The target is the heme-degrading monooxygenase IsdG from Bacillales.

Target sequence: MFVQIRKWIVTEGNSLKIIERFSKKPGQGPTMLEQREGFIGRELLVKNVRRGEEEVVMIIRWESEDAWKAWEKSPEHIAGHKAKIKEHGGKPPKPDFVISMEHGNYTVVE

Starting minibinder sequence: GSEEDLEYLKKQGYELMEEPVTVRVNGKDYKVYYLRDKDGEYVYFAENDDDLFLLPSSFFSSPEDFLEYAEFNGI

Predicted complex (target, then binder):
Amino acid sequence: MFVQIRKWIVTEGNSLKIIERFSKKPGQGPTMLEQREGFIGRELLVKNVRRGEEEVVMIIRWESEDAWKAWEKSPEHIAGHKAKIKEHGGKPPKPDFVISMEHGNYTVVE
Amino acid sequence: GSEEDLEYLKKQGYELMEEPVTVRVNGKDYKVYYLRDKDGEYVYFAENDDDLFLLPSSFFSSPEDFLEYAEFNGI
Repeated sequence: MFVQIRKWIVTEGNSLKIIERFSKKPGQGPTMLEQREGFIGRELLVKNVRRGEEEVVMIIRWESEDAWKAWEKSPEHIAGHKAKIKEHGGKPPKPDFVISMEHGNYTVVE
Repeated sequence: GSEEDLEYLKKQGYELMEEPVTVRVNGKDYKVYYLRDKDGEYVYFAENDDDLFLLPSSFFSSPEDFLEYAEFNGI
């Protein structure tokens, strides 16, 4: 199993913007990602703090690294980015509420 | 690695248009490839240990601009 983990640190009150970006809209059917061969699942986690910086974690699970790479190289993945840029009316600017973002790829050992 | 993935893309009809450039973004080095797909559209391709990016080049002013976008907007 191949696992991808992404973590955003954001300014107070802004974790919801990350969550909304990646959440499915009400009534939305399976996405192109959810239908990919070897896709297992995706989870969004939020670490609530009483005040100050907030944290969002996304975990994506694949049967193999090859399955993830096939998605990244697919026309469907490119089309998703084209649609996002068209909807925004151009390339979205880097959000000013994101303090940092880290990510890494992992192999499940146990 | 990027060599294997570049060969896969070539088999899918992508053509390398110029020598790749090495770019450093957010403490990471990338080798950025400029490709043309089978339909004549231009894309940037980059890969490191953790990332594989393939995006239309027309949206970006430079390889650096492409990588900054791809790092924040990947997936």

All structures and binding outcomes described here were estimated by computation, and none has been measured.

The first trial made the edits Pro56→Glu + Phe60→Trp + Glu71→Val in the starting binder and was predicted to weaken binding greatly. Pro56, in the binder's fourth strand, had rested against target Ile78 and Lys82. Phe60, in the following loop, had leaned on target Lys91, and Glu71, in the second helix, had hydrogen-bonded to Arg6 through the backbone. The variant could not be placed reliably on the target, so its contacts offered no explanation, and the starting design remained the template.

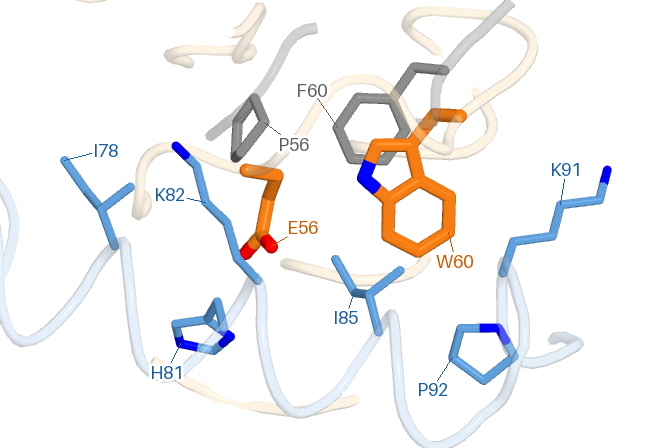
Pro56→Glu and Phe60→Trp near target Ile78, Lys82 and Lys91, with old side chains in gray, new ones in orange and target residues in blue. These views use one predicted model apiece and draw its polar contacts as dashes; the text counts only contacts that most of the models share.

With Leu54→Val + Phe59→Leu + Phe72→Met, the binder was predicted to bind much more weakly. Val54 kept the fourth strand against target Lys73 and Ile78 and added contact with Glu72. Leu59, however, held on to target Ile85 but not Lys82, while Met72, in the second helix, traded target Lys94 for Met101. Both phenylalanines had lain against lysines, whose long hydrocarbon stems can pack well on a flat ring, and losing that fit may have been costly.

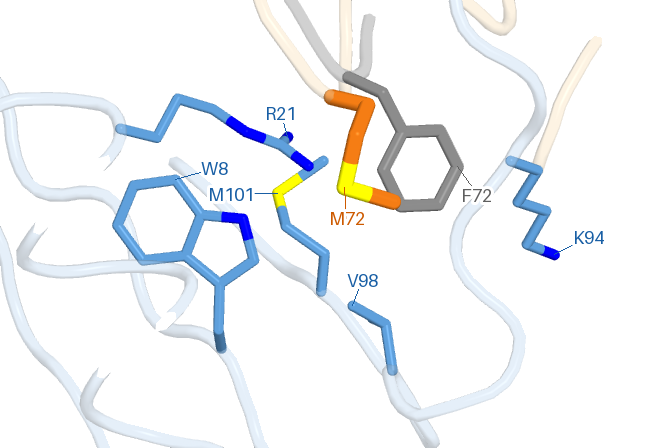
Phe72→Met beside target Lys94, Val98 and Met101.

Gly1→Ser + Leu54→Val + Asn73→Phe was predicted to strengthen binding. Asn73, in the second helix, had hydrogen-bonded to target Arg21. Phe73 instead packed against Arg21, Pro92 and Pro95 and made a backbone hydrogen bond to His81. Val54 preserved the leucine's contacts, and Ser1 only grazed target Lys69, as the glycine had. Prolines and arginines both make good partners for an aromatic ring, so Phe73 was the likeliest contributor, although it was not tested alone. This design became the template, carrying all three edits forward.

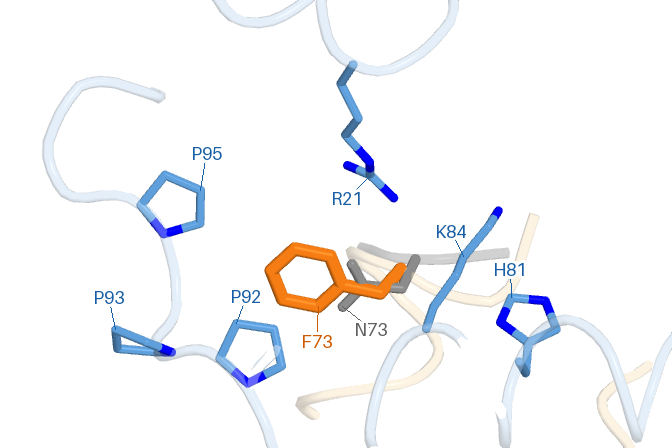
Asn73→Phe among target Arg21, His81, Pro92 and Pro95.

The next trial, Met17→Val + Phe72→Met + Ile75→Val, was predicted to bind more weakly than the new template. Binder position 17 had no lasting contact with the target in either form. At the binder's C-terminus, Val75 stayed against target Arg6, Phe22 and Met58, exchanging Trp8 for Ile60. Met72 gained a backbone hydrogen bond to target Trp8 but left Lys94 and Pro95, and neighboring Phe73 lost Pro92. This suggested a looser hold on the target's proline-rich loop.

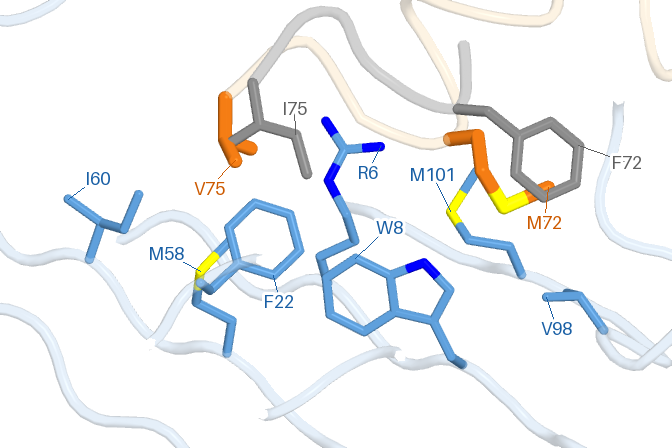
Ile75→Val and Phe72→Met with target Arg6, Trp8, Phe22, Met58, Val98 and Met101.

Predicted binding was essentially unchanged by Phe59→Gln + Phe73→Asp + Ile75→Tyr, and the template stayed. Gln59 kept only target Ile85, dropping Lys82 and Lys86. Asp73 replaced the ring's packing with a salt bridge to target Arg21, while Tyr75 gave up the hydrophobic patch around Phe22 and Met58 and hydrogen-bonded to Arg6. Binder Tyr69 also gained a hydrogen bond to target His81. The new polar interactions may have offset the lost packing.

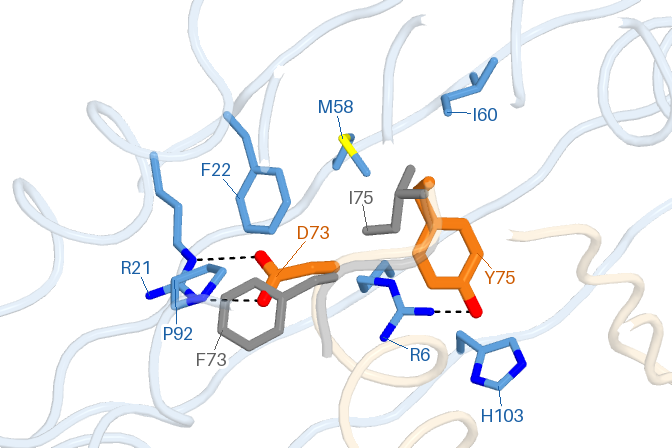
Ile75→Tyr and Phe73→Asp near target Arg6, Arg21, Phe22 and Met58.

Tyr8→Asp + Glu71→Asn + Phe72→Trp also left predicted binding about where it was. Asp8, in the first helix, stayed against target Lys73 and added a salt bridge to it, while Asn71 lost the backbone hydrogen bond to Arg6. Unlike methionine, Trp72 retained target Lys94, Pro95 and Val98 while also reaching Met101. A larger aromatic side chain therefore seemed acceptable here, but the edits were not kept.

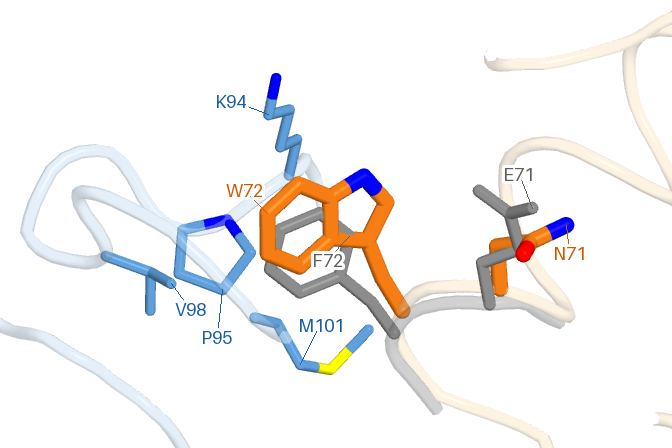
Phe72→Trp and Glu71→Asn with target Lys94, Pro95, Val98 and Met101.

A large loss of binding was predicted for Asp5→Tyr + Phe59→Trp + Phe72→Leu. Asp5 had tied the first helix to target Lys69 and Lys73 through salt bridges, which a neutral tyrosine could not make, and binder Tyr8 and Leu9 lost their hold on Lys73 too. Trp59 shifted from target Lys82 and Lys86 toward Gly90 and Lys91. Leu72 gained backbone hydrogen bonds to target Arg6 and Trp8 but let go of Lys94 and Val98. Either the lost charge or the altered packing could have been responsible.

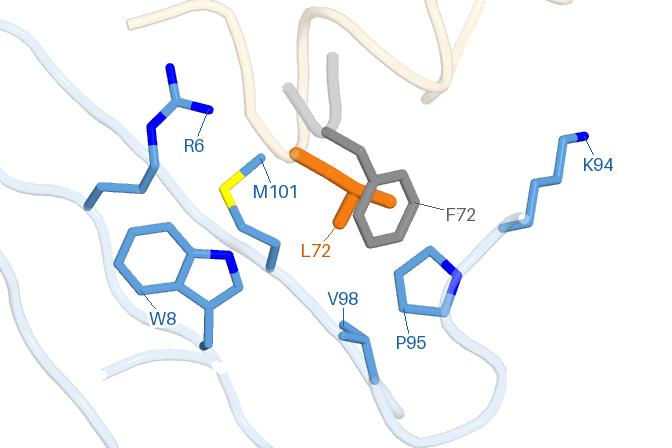
Phe72→Leu with target Arg6, Trp8, Lys94, Pro95, Val98 and Met101.

Glu47→Phe + Asp50→Tyr + Phe72→Met was predicted to weaken binding sharply. Glu47, in the third strand, had formed a salt bridge with target Lys69, whereas Phe47 found no stable partner. Tyr50 preserved its loop's backbone hydrogen bond to target Asn105, an interaction that needs no particular side chain. Met72 again withdrew from target Lys94 and Pro95. Removing two acids probably also made the binder a poorer match for this lysine-rich surface.

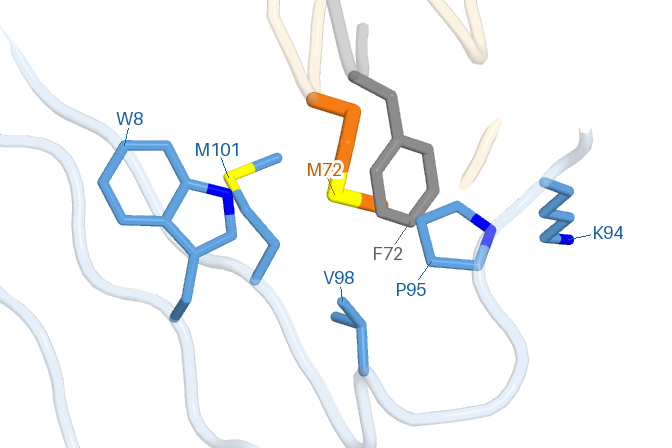
Phe72→Met near target Trp8, Lys94, Pro95, Val98 and Met101.

The binder with Pro56→Lys + Phe72→Met + Gly74→Asn was predicted to bind far more weakly. In the template, Gly74 had only brushed target Glu72, His77 and His81, and Pro56 had packed against Ile78 and Lys82. No trustworthy arrangement of the complex emerged, so new contacts could not be read. The same had happened with glutamate at position 56, hinting that the compact, rigid proline mattered, though other edits accompanied both replacements.

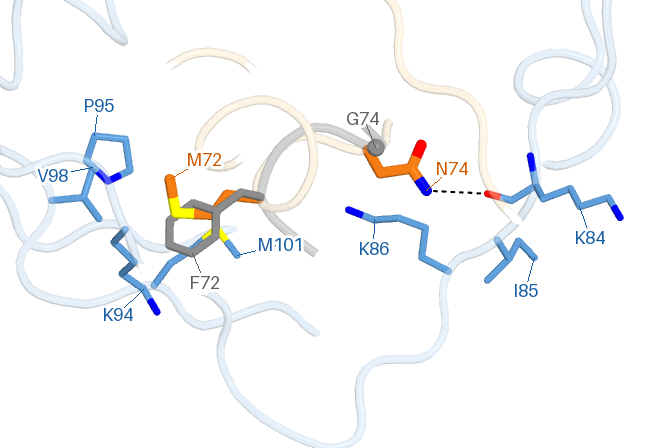
Phe72→Met and Gly74→Asn with target Lys84, Ile85, Lys94, Pro95 and Val98.

For Asp51→Glu + Leu52→Ile + Phe59→Ile, the prediction was much weaker binding. Glu51 kept the loop's hydrogen bond to target His103 and reached Trp68. Ile52, in the fourth strand, added target Glu72 and Lys73 to the leucine's Trp68 and Lys69. Ile59 exchanged target Lys82 and Lys86 for Lys91, and elsewhere binder Glu47 lost its salt bridge to Lys69. The contacts did not clearly explain so large a drop, but they showed that touching more residues need not mean a better fit.

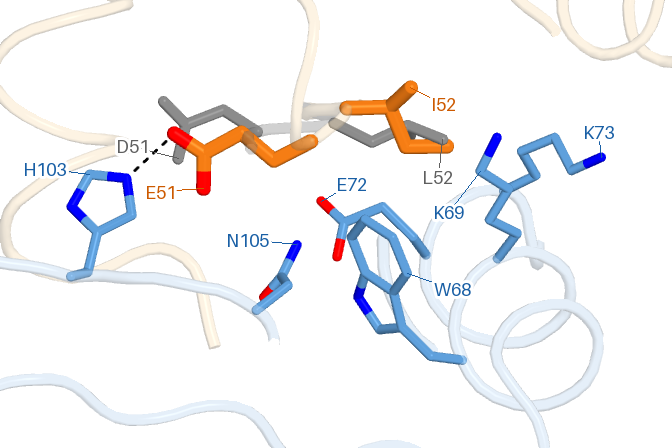
Leu52→Ile and Asp51→Glu with target Trp68, Lys69, Glu72, Lys73 and His103.

Tyr30→Phe + Phe72→Met + Phe73→Asp was predicted to weaken binding. Binder position 30, in the second strand, made no persistent contact before or after. Met72 spread onto target Trp8, Arg21 and Met101 but lost Lys94, while Asp73 again swapped packing on the prolines for a salt bridge to Arg21. Binder Glu47 also lost its pairing with target Lys69. Aspartate at 73 had been tolerated alongside Phe72, so removing both rings together may have been more than the salt bridge could repay.

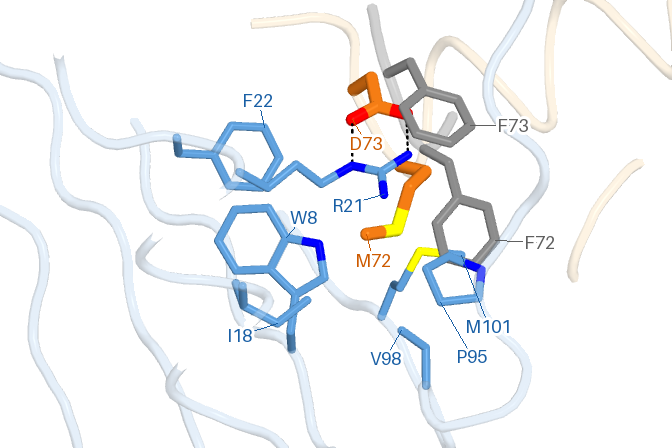
Phe72→Met and Phe73→Asp with target Trp8, Arg21, Pro95, Val98 and Met101.

Much weaker binding was predicted after Tyr14→Phe + Leu52→Thr + Tyr69→Trp. Binder position 14 barely reached target Ile78 either way. The smaller, more polar Thr52 kept target Trp68 but exchanged Lys69 for Glu72. In the second helix, Trp69 traded target Ile85 for His81 and hydrogen-bonded to the backbone of Pro92. That bond apparently did not compensate for the disturbed packing, which extended to binder Asp51, Phe59 and Asp65.

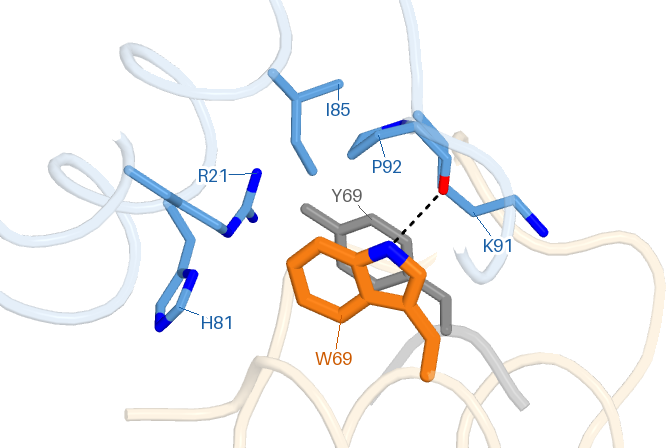
Tyr69→Trp among target His81, Ile85, Lys91 and Pro92.

Tyr8→Asp + Asp50→Tyr + Ile75→Phe made little difference to predicted binding and was not carried forward. Asp8 again paired with target Lys73, and Tyr50 kept the backbone bond to Asn105 while adding packing on His103. Phe75 covered the same target residues as isoleucine, namely Arg6, Trp8, Phe22 and Met58, though without the backbone bond to His81. Tyrosine at 50 thus looked tolerable, pointing to Phe47 or Met72 as the likelier problem in its earlier trial.

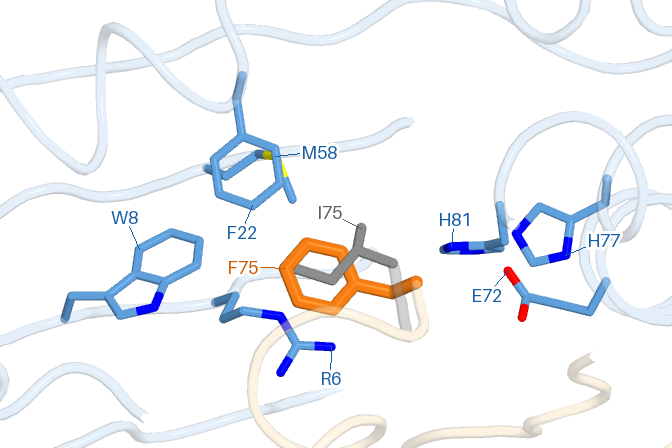
Ile75→Phe with target Arg6, Trp8, Phe22, Met58 and His81.

With Ser58→Glu + Ser61→Lys + Ile75→Val, the binder was predicted to bind more tightly. Ser58, in the loop after the fourth strand, had made no regular contact, but Glu58 formed a salt bridge with target Lys82, already the partner of binder Glu41. Lys61 stayed clear of the target, as the serine had. Val75 retained target Arg6, Phe22 and Met58 while giving up Trp8 and His81, and binder Phe72 lost Lys94. The added charge pair was the most plausible source of the gain, though it was not isolated. All three edits passed into the new template.

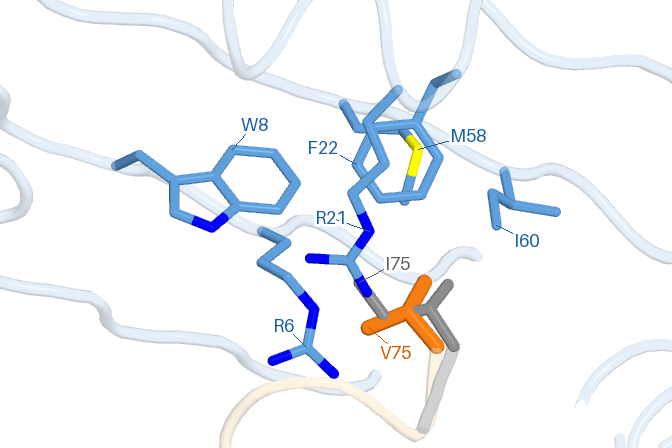
Ile75→Val near target Arg6, Trp8, Phe22 and Met58.

Against this template, Tyr8→Trp + Val43→Ile + Glu71→Leu was predicted to bind more weakly. Trp8 lay on target Lys73 as the tyrosine had, Ile43 in the third strand made firmer contact with Ile78, and Leu71 restored a backbone hydrogen bond to Arg6. These contacts did not account for the decline. It may have reflected the removal of an acid, or changes nearby, where binder Phe72 lost target Met101 and Phe73 lost Pro93.

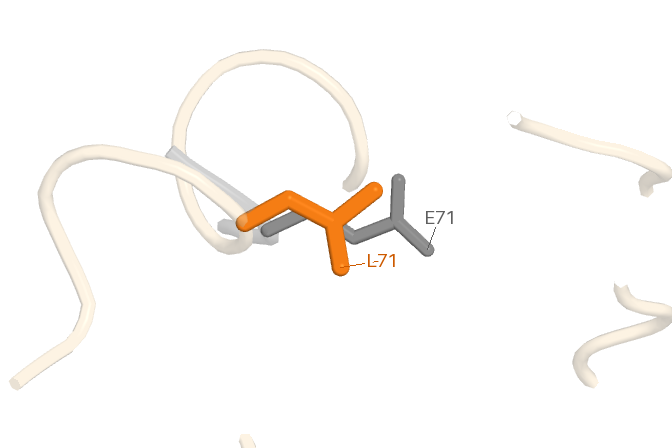
Glu71→Leu, with no target residue close enough to be drawn.

Asp50→Tyr + Glu71→Leu + Phe72→Met was predicted to weaken binding considerably. Tyr50 kept the backbone bond to target Asn105, and Leu71 and Met72 made backbone bonds to Arg6 and Trp8, respectively. Yet Met72 left target Pro95, while binder Phe73 lost both Pro92 and its backbone bond to Arg21. As before, extra backbone bonds did not seem to make up for poorer packing on the proline-rich loop.

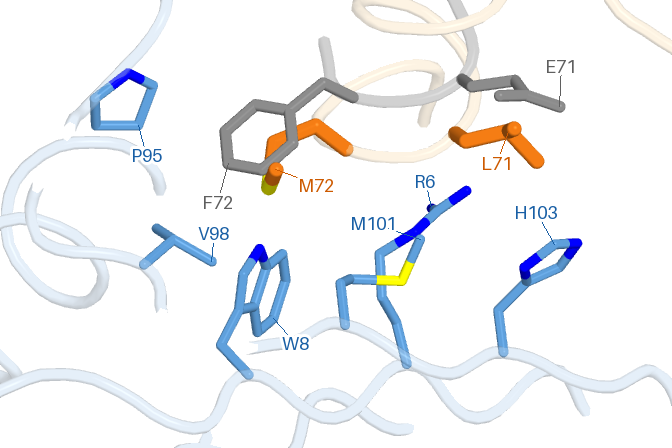
Phe72→Met and Glu71→Leu with target Arg6, Trp8, Pro95, Val98 and Met101.

The variant Leu52→Phe + Tyr69→Met + Phe73→Leu was predicted to bind far more weakly. Phe52 extended onto target Glu72 and Lys73, but neighboring binder Glu47 lost its salt bridge to Lys69. Met69 gave up target Ile85. Phe73 had packed against target Arg21, Pro92, Pro93 and Lys94, whereas Leu73 made only glancing contacts. Offering neither a ring nor a charge to pair with Arg21, leucine appeared to suit this spot poorly.

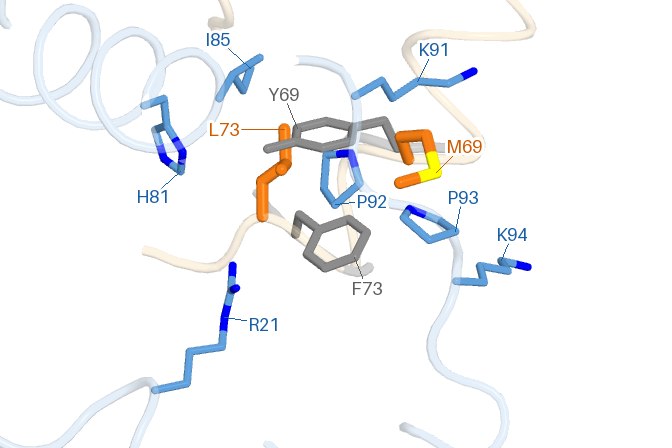
Phe73→Leu and Tyr69→Met with target Arg21, Ile85, Lys91, Pro92, Pro93 and Lys94.

The best design overall combined Gly1→Ser + Leu54→Val + Ser58→Glu + Ser61→Lys + Asn73→Phe + Ile75→Val. It had a confidently modelled interface and was predicted to bind much more tightly than the starting binder.

Final sequence: SSEEDLEYLKKQGYELMEEPVTVRVNGKDYKVYYLRDKDGEYVYFAENDDDLFVLPSEFFKSPEDFLEYAEFFGV

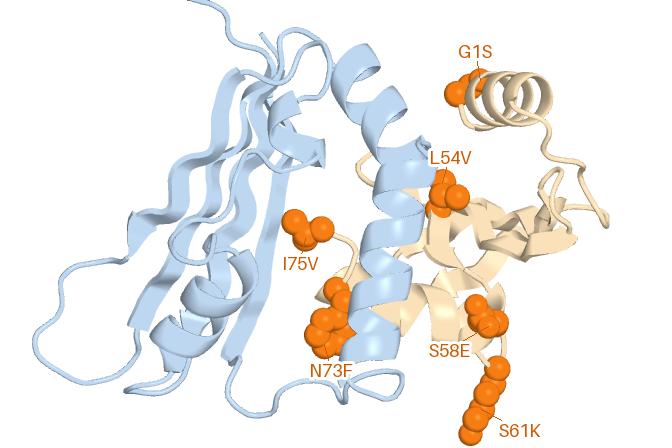
The final complex, with the target in pale blue, the binder in pale orange and the side chains that differ from the start as orange spheres.

Against IsdG, the predictions favored aromatic side chains along the binder's second helix: Tyr69 against target Ile85, Lys91 and Pro92, Phe72 against Pro95, Val98 and Met101, and Phe73 between Arg21 and the proline-rich loop. Tryptophan at 72 and aspartate at 73 were each tolerated in one combination. The predictions also favored acids facing the target's lysines, with binder Asp5 pairing with Lys69 and Lys73, Glu47 with Lys69, Glu41 and Glu58 with Lys82, and Asp65 with Lys91. Binder Leu52, Val54, Pro56 and Phe59 supplied nonpolar packing along the target's helical surface from Trp68 to Lys86, and a small hydrophobic residue at 75 sufficed for Phe22 and Met58.

The changes to avoid were methionine or leucine at binder position 72, replacement of Leu52, Pro56 or Tyr69, and loss of the acids at 5 or 47. Every variant carrying one of these was predicted to bind more weakly, though edits always came in groups, so the evidence against any single change remained indirect.